The target is uroporphyrinogen decarboxylase from Pseudomonadota.

Target sequence: MYEDPNALHLLLDKLADSVILYLNAQIRAGAQSIMIFDTWGGVLTQRDYLDFSLNYMQKIIDGLIRENEGRRVPVTLFTKGGGQWLEAMAATGCDALGLDWTTEIADARRRVGDKVALQGNMDPSMLYAPIPRIEEEVQHILAGFGHGNGHVFNLGHGIHQDVPPEHAGAFVDAVHRYSRQYHQ

Starting minibinder: NFFPALFFSVKATFSNIDDDTREEIEEIEEEMREILREFLGEDNEELVDFIMSKLLNVSVISKS

Computed backbone of the complex, before any changes:
């Protein structure tokens, strides 16, 4: 398997072509946003990530329809554990980067905030903490990003079934309440 | 193992998916399965299913 990297490149090239068709059919049909993500990239060497993951995600982005009915269709790129790749990911032409909780948002903004929007990056396990701690973490992340546009605050995935509903509500309320001071 | 190189995934977010779109994406999904079958060889259908389930996602945000 690792003995024939050319065969793997041929597979990924064919799959990427089909993924482009798959996504473009959905965009033409009214898809509101596209996400391309790699949840396993953190276990790859830098060369393997660039060669076998990011390179083909780049190919997909290059083939996508980016507008439908006069509205831009945003494309978000995410790699779990991808804090070391932010510049390479931002260079793909995506509209936004998803950040996991292992990346400092202030650092991400300094490095790539001029090129892409940033999405994230609260650890979803924080939703099990007492509400005052959830509110503190929301404020911390907002302060780390700072003033100006280009931050999409979200959890990155669905809420686990056993999260207390009042904790999820407090999170949403905190984001709405505390974000206003940064959008003057 | 081959999985590290096939870890990227894609997701499109909709308010609705119409029947024509569903049919078109199903045809493209079958083409992807054939590409995987050719690469993996016979008797790997469980692995094809697993890879497909990791590769493609659809999210419907506004349900009506």
């Amino acid at each position: 398997m690792y003995e024939d990297p050319n065969a793997l490149h041929l597979l990924l090239d064919k799959l990427a072509d089909s993924v482009i068709l798959y996504l473009n059919a959905q965009i033409r049909a009214g898809a509101q946003s596209i996400m391309i993500f790699d949840t396993w990239g953190g276990v790859l060497t830098q060369r393997d990530y660039l060669d076998f993951s990011l390179n083909y995600m780049q190919k997909i982005i290059d083939g996508l329809i980016r507008e439908n009915e006069g509205r831009r269709v945003p494309v978000t790129l995410f790699t779990k554990g991808g804090g070391q790749w932010l510049e390479a990911m931002a260079a793909t032409g995506c509209d936004a980067l998803g950040l996991d909780w292992t990346t400092e948002i202030a650092d991400a903004r300094r490095r790539v905030g001029d090129k892409v929007a940033l999405q994230g990056n609260m650890d979803p396990s924080m939703l099990y903490a007492p509400i005052p701690r959830i509110e503190e973490e929301v404020q911390h992340i907002l302060a780390g990003f700072g003033h100006g546009n280009g931050h999409v605050f979200n959890l990155g995935h669905g809420i686990h079934q056993d999260v207390p509903p009042e904790h999820a509500g407090a999170f949403v309320d905190a984001v709405h309440r505390y974000s206003r001071q940064y959008h003057q | 193992n081959f999985f590290p190189a096939l870890f990227f995934s894609v997701k499109a977010t909709f308010s609705n998916i119409d029947d024509d779109t569903r049919e078109e994406i199903e045809e493209i999904e079958e083409e992807m399965r054939e590409i995987l079958r050719e690469f993996l060889g016979e008797d790997n259908e469980e692995l094809v299913d697993f890879i497909m389930s990791k590769l493609l996602n659809v999210s419907v945000i506004s349900k009506s």

Every structure and binding effect described here is a model's prediction, and none is an experimental finding.

The first step changes the binder's asparagine 1 to tyrosine, lysine 11 to tyrosine and threonine 13 to valine. On this prediction, binding would be weaker. Tyr1 meets the target's Tyr2, and Tyr11, on the binder's strand, adds contact with the target's Met35 and Phe37. Val13 keeps its backbone hydrogen bonds but lacks the hydroxyl that probably supplied an extra bond to the target's Ser33, and binder Phe8 loses the target's Tyr56. No single substitution can be blamed. The starting design remains the template, the best design so far, on which each step builds.

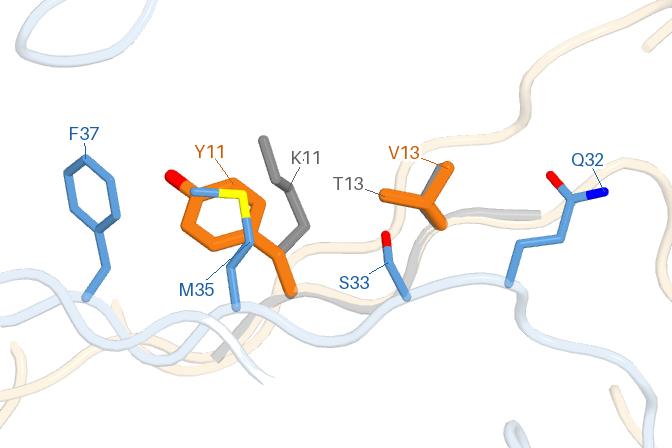
Lysine 11 to tyrosine and threonine 13 to valine near the target's Gln32, Ser33, Met35 and Phe37, with old side chains gray, new ones orange and target residues blue. Dashes in these pictures mark polar contacts in a single prediction; the description keeps to bonds found in a majority of the models.

Next, valine 58 becomes threonine, and the predicted outcome is a gain of affinity. This binder loop residue only grazed the target's Tyr22 and Gln26, but now hydrogen-bonds to both. Threonine is shaped much like valine, so it likely offers these polar groups a partner without needing more room. Thr58 joins the template.

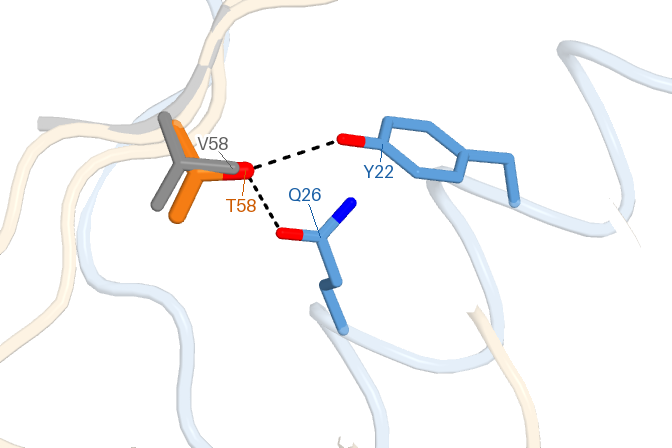
Valine 58 to threonine beside the target's Tyr22 and Gln26.

With phenylalanine 8 changed to histidine, predicted binding comes out far weaker than for the template. From the binder's strand, Phe8 nestled among the target's Tyr56, Met57 and Ile60. His8 keeps Met57 but turns to Asp38 and Ser53, hydrogen-bonding to the serine. That bond apparently cannot repay the lost hydrophobic burial, and Phe8 stays.

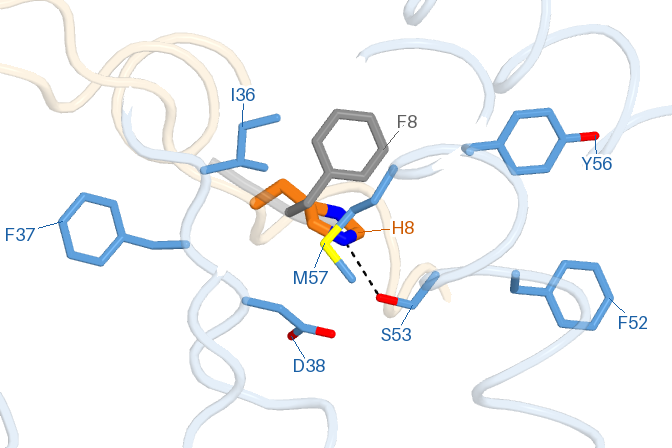
Phenylalanine 8 to histidine among the target's Asp38, Ser53, Tyr56 and Met57.

Owing to threonine 13 to isoleucine, phenylalanine 14 to leucine and leucine 40 to phenylalanine, the modelled complex strengthens. Ile13 preserves the backbone bonds to the target's Gln32 and Ser33. Leu14 keeps the target's Gln26 and Ala31 but gives up Ala29 and Gly30. On the binder's first helix, Phe40 reaches the target's Leu11, where leucine had no steady partner. That hydrophobic contact is a plausible source of the gain, though it is not tested alone. All three substitutions carry forward.

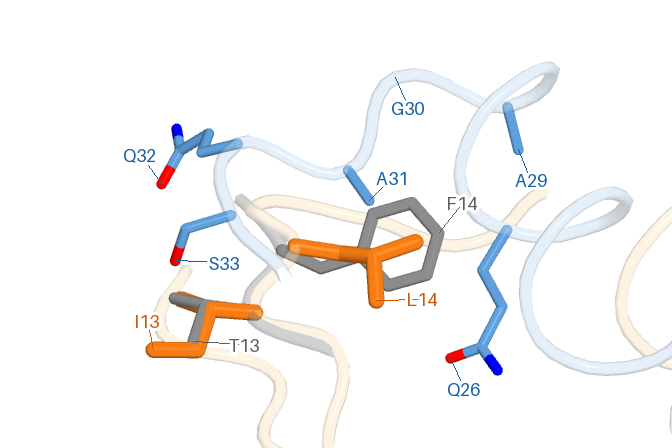
Phenylalanine 14 to leucine and threonine 13 to isoleucine near the target's Gln26 and Ala29 through Ser33.

With valine 10 to leucine, serine 15 to threonine and leucine 56 to valine in place, predicted binding is far weaker than the template's. Strand residue Val10 fitted against the target's Val19, Tyr22, Leu23 and Ile36. Leu10 loses Tyr22, and the binder shifts. Binder position 15 still just brushes the target's Gln32, and position 56 still meets Tyr22. Leucine may be the wrong shape for this hydrophobic site, but the other changes could contribute. The template is unchanged.

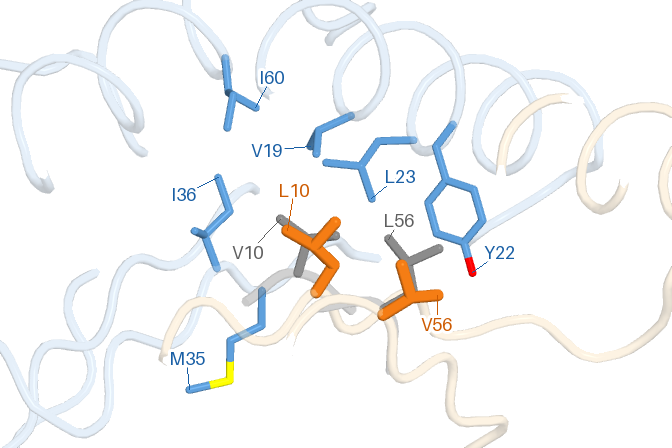
Valine 10 to leucine and leucine 56 to valine near the target's Val19, Tyr22, Leu23 and Ile36.

Changing isoleucine 25 to phenylalanine on the binder's first helix brings predicted binding down. The ring keeps isoleucine's contacts with the target's Tyr22 and Gln26 and adds Ala25. However, binder Thr21 and Glu24 lose touch with the target's Ala29 and Ala25, respectively, and binder Val10 loses Tyr22. Despite some gains elsewhere, the extra bulk seems to dislodge its neighbors, so Ile25 stays.

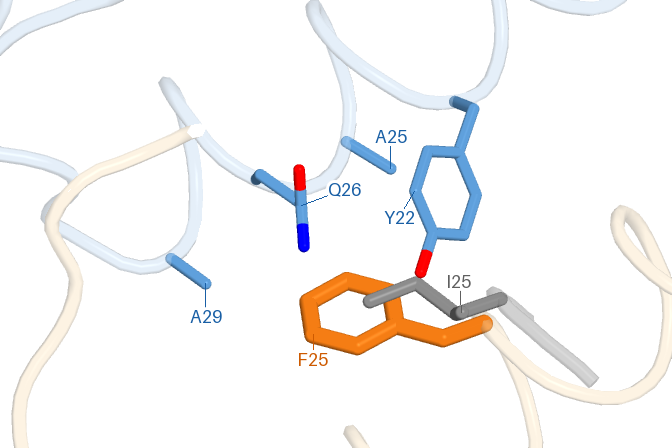
Isoleucine 25 to phenylalanine against the target's Tyr22, Ala25, Gln26 and Ala29.

The next step takes alanine 5 to valine, glutamate 24 to glutamine and phenylalanine 39 to leucine. On this prediction, binding would be much weaker. Val5 loses alanine's faint contact with the target's Leu12, and neutral Gln24 cannot keep the salt bridge to the target's Arg28. Phe39 spanned the target's Ala7, Leu8 and Leu11, whereas the smaller Leu39 reaches only Leu11. Both charge pairing and hydrophobic cover shrink, and the substitutions are dropped.

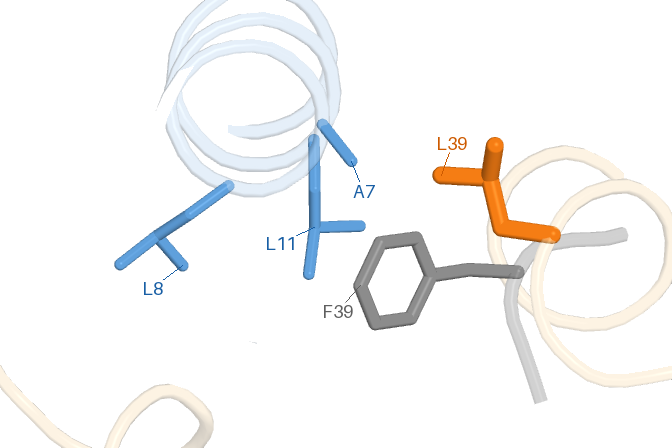
Phenylalanine 39 to leucine beside the target's Ala7, Leu8 and Leu11.

For serine 9 to aspartate, valine 10 to leucine and asparagine 57 to glutamate, the predicted outcome is a large loss of affinity. The binder shifts, and none of the new residues holds a steady contact. Position 9 loses its backbone bond to the target's Phe37, position 10 leaves its hydrophobic site, and position 57 no longer skims Phe37. Binder Phe8 also loses the target's Tyr56 and Ile60. Aspartate is a poor strand former and may compound a misfit of Leu10. The template stands.

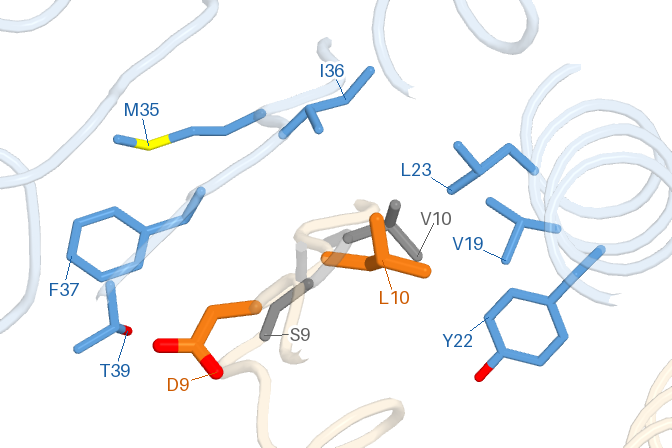
Valine 10 to leucine and serine 9 to aspartate near the target's Val19, Leu23, Ile36 and Phe37.

With phenylalanine 8 to arginine, isoleucine 13 to valine and leucine 36 to alanine, predicted binding comes out far below the template's. The binder has no reliable placement, so its new contacts cannot be read. Arginine puts a charge where Phe8 met hydrophobic side chains, and alanine shortens the helix residue that lay against the target's Leu15. Either could hurt, and none of the substitutions is kept.

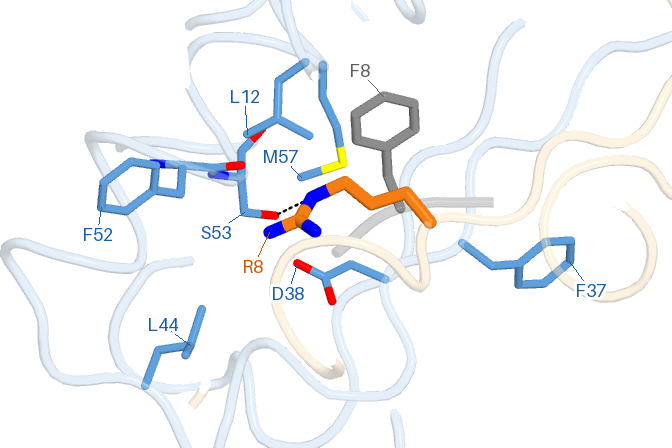
Phenylalanine 8 to arginine, with the target's Phe37, Asp38, Ser53 and Met57.

Owing to phenylalanine 7 to proline, leucine 14 back to phenylalanine and phenylalanine 50 to tryptophan, the modelled complex weakens. In the loop before the binder's strand, Phe7 only grazed the target's Leu8 and Leu12, while Pro7 rests against Leu12, Phe52 and Ser53. Phe14 regains the target's Ala29 and Gly30, and binder position 50 has no steady contact either way. These contacts do not explain the decline. The template stays as it is.

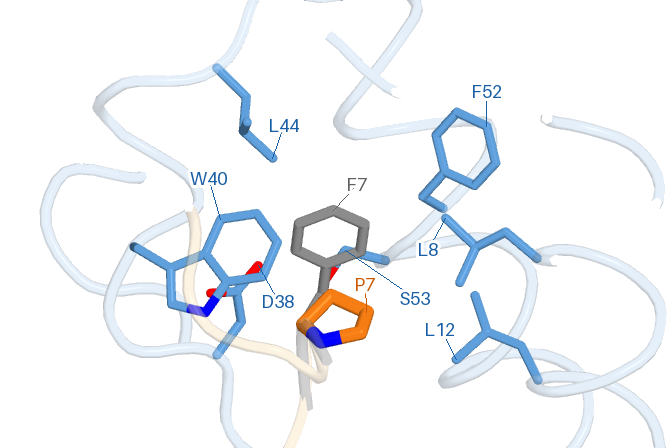
Phenylalanine 7 to proline near the target's Leu8, Leu12, Phe52 and Ser53.

With phenylalanine 3 to isoleucine, phenylalanine 8 to tyrosine and isoleucine 25 to tyrosine in place, predicted binding is far weaker. Ile3 loses the target's Trp40. Tyr8, like histidine earlier, trades the target's Tyr56 and Ile60 for Ser53, suggesting that even a hydroxyl is unwelcome here. Tyr25 echoes Phe25, adding the target's Ala25 while binder Val10 loses Tyr22. All three are discarded.

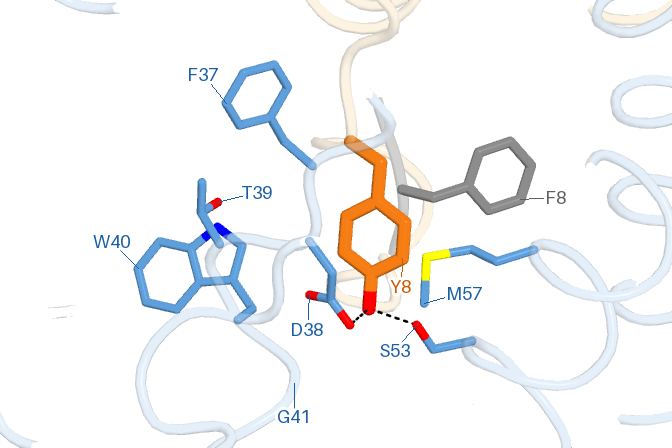
Phenylalanine 8 to tyrosine near the target's Asp38, Ser53 and Met57.

Changing alanine 5 to glutamine, phenylalanine 7 to proline and threonine 21 to glutamate sends predicted binding up. Where alanine only brushed the target's Leu12, Gln5 lies against Thr39 and forms a hydrogen bond involving backbone with Trp40. Pro7 settles among the target's Leu12, Trp40, Phe52 and Ser53, with backbone bonds to Thr39 and Ser53, and binder Leu6 also bonds to Thr39. Glu21 keeps threonine's contact with the target's Ala29, while binder Thr58 loses its bond to Tyr22. The better-anchored loop probably accounts for the gain, but proline also appeared in a step predicted to weaken binding, so credit belongs to the combination. It becomes the template.

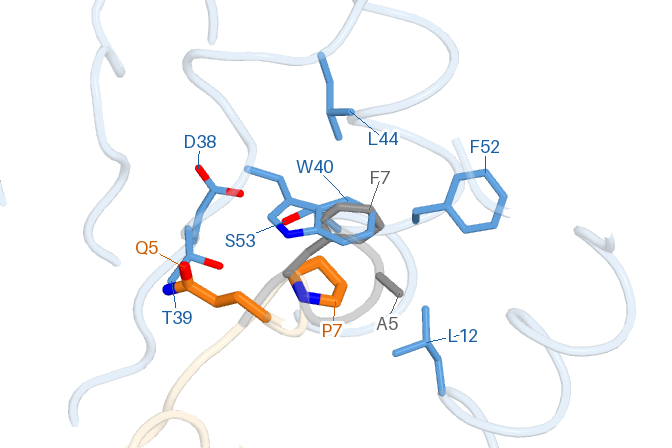
Phenylalanine 7 to proline and alanine 5 to glutamine near the target's Leu12, Thr39, Trp40, Phe52 and Ser53.

On the next prediction, isoleucine 13 to leucine would make binding about the same. Both residues touch the target's Gln32 and hold backbone bonds to Gln32 and Ser33. Those bonds do not involve the side chain, which may explain the tolerance. Ile13 stays.

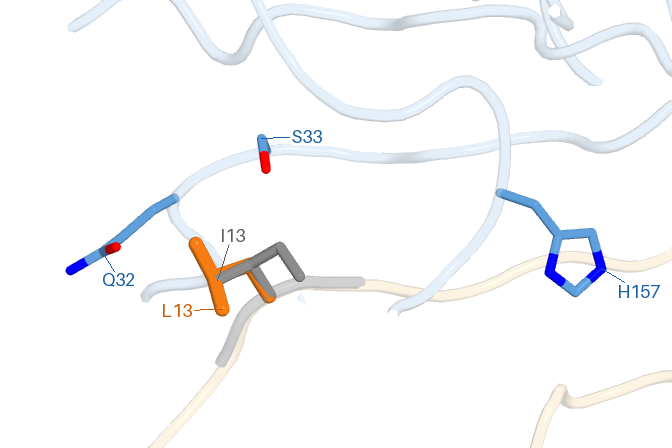
Isoleucine 13 to leucine beside the target's Gln32 and Ser33.

For proline 4 to phenylalanine, the predicted outcome is little change in affinity. This binder loop position had no steady partner and now touches the target's Trp40. An aromatic contact at the rim may be too exposed to add much, and Pro4 is retained.

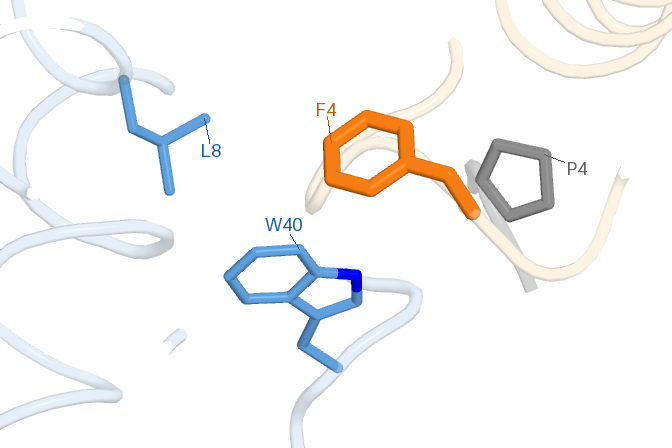
Proline 4 to phenylalanine near the target's Leu8 and Trp40.

With glutamate 24 changed to leucine, predicted binding comes out about equal to the template's. Leu24 keeps the contact with the target's Ala25 but gives up the salt bridge to Arg28. The bridge therefore looks dispensable, which hints that the earlier loss with Gln24 owed more to its companion substitutions, perhaps Leu39. Glu24 stays.

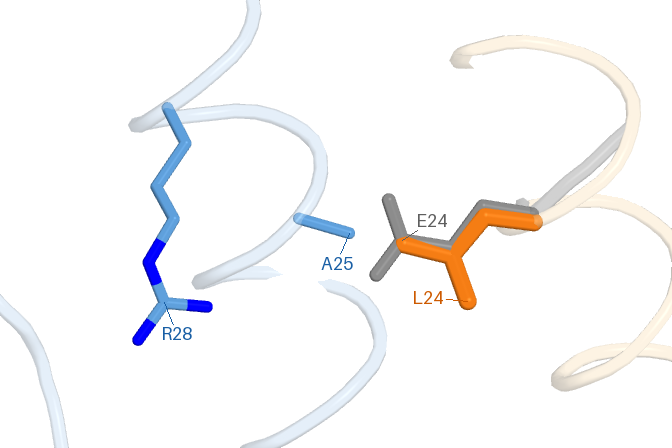
Glutamate 24 to leucine beside the target's Ala25 and Arg28.

The best design overall carries Gln5, Pro7, Ile13, Leu14, Glu21, Phe40 and Thr58. Its modelled interface is confident, and it is predicted to bind far better than the starting design.

Final sequence: NFFPQLPFSVKAILSNIDDDEREEIEEIEEEMREILREFFGEDNEELVDFIMSKLLNTSVISKS

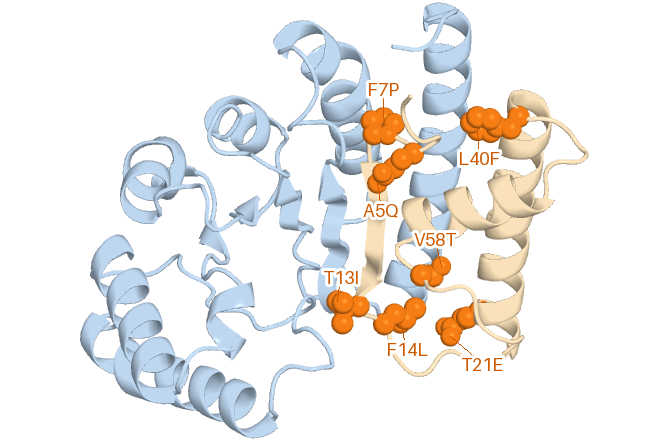
The whole final complex, with the target pale blue, the binder pale orange and side chains that differ from the start as orange spheres.

For this target, the predictions favor a binder strand whose residues 9, 11 and 13 pair through their backbone with the target's Gln32 to Phe37. That strand wants phenylalanine at 8, against the target's Tyr56, Met57 and Ile60, and probably a compact valine at 10. Position 13 accepts isoleucine or leucine. Ahead of the strand, Gln5 and Pro7 are favored together, anchoring the loop around the target's Thr39 and Trp40.

The binder's first helix should present hydrophobic side chains: isoleucine at 25, Ile28 and Met32 around the target's Tyr22, Ile35 and Leu36 against Leu15, and Phe39 and Phe40 over Leu11. A small polar residue at 58 is favored near the target's Tyr22 and Gln26, although its bond to Tyr22 does not persist.

The predictions argue against polar or charged side chains at binder position 8 and aromatic bulk at 25. Leucine at 10, aspartate at 9 and smaller residues at 36 or 39 are also suspect, though they were tried only in combinations. An extra ring at 4 and the salt bridge at 24 appear to matter little.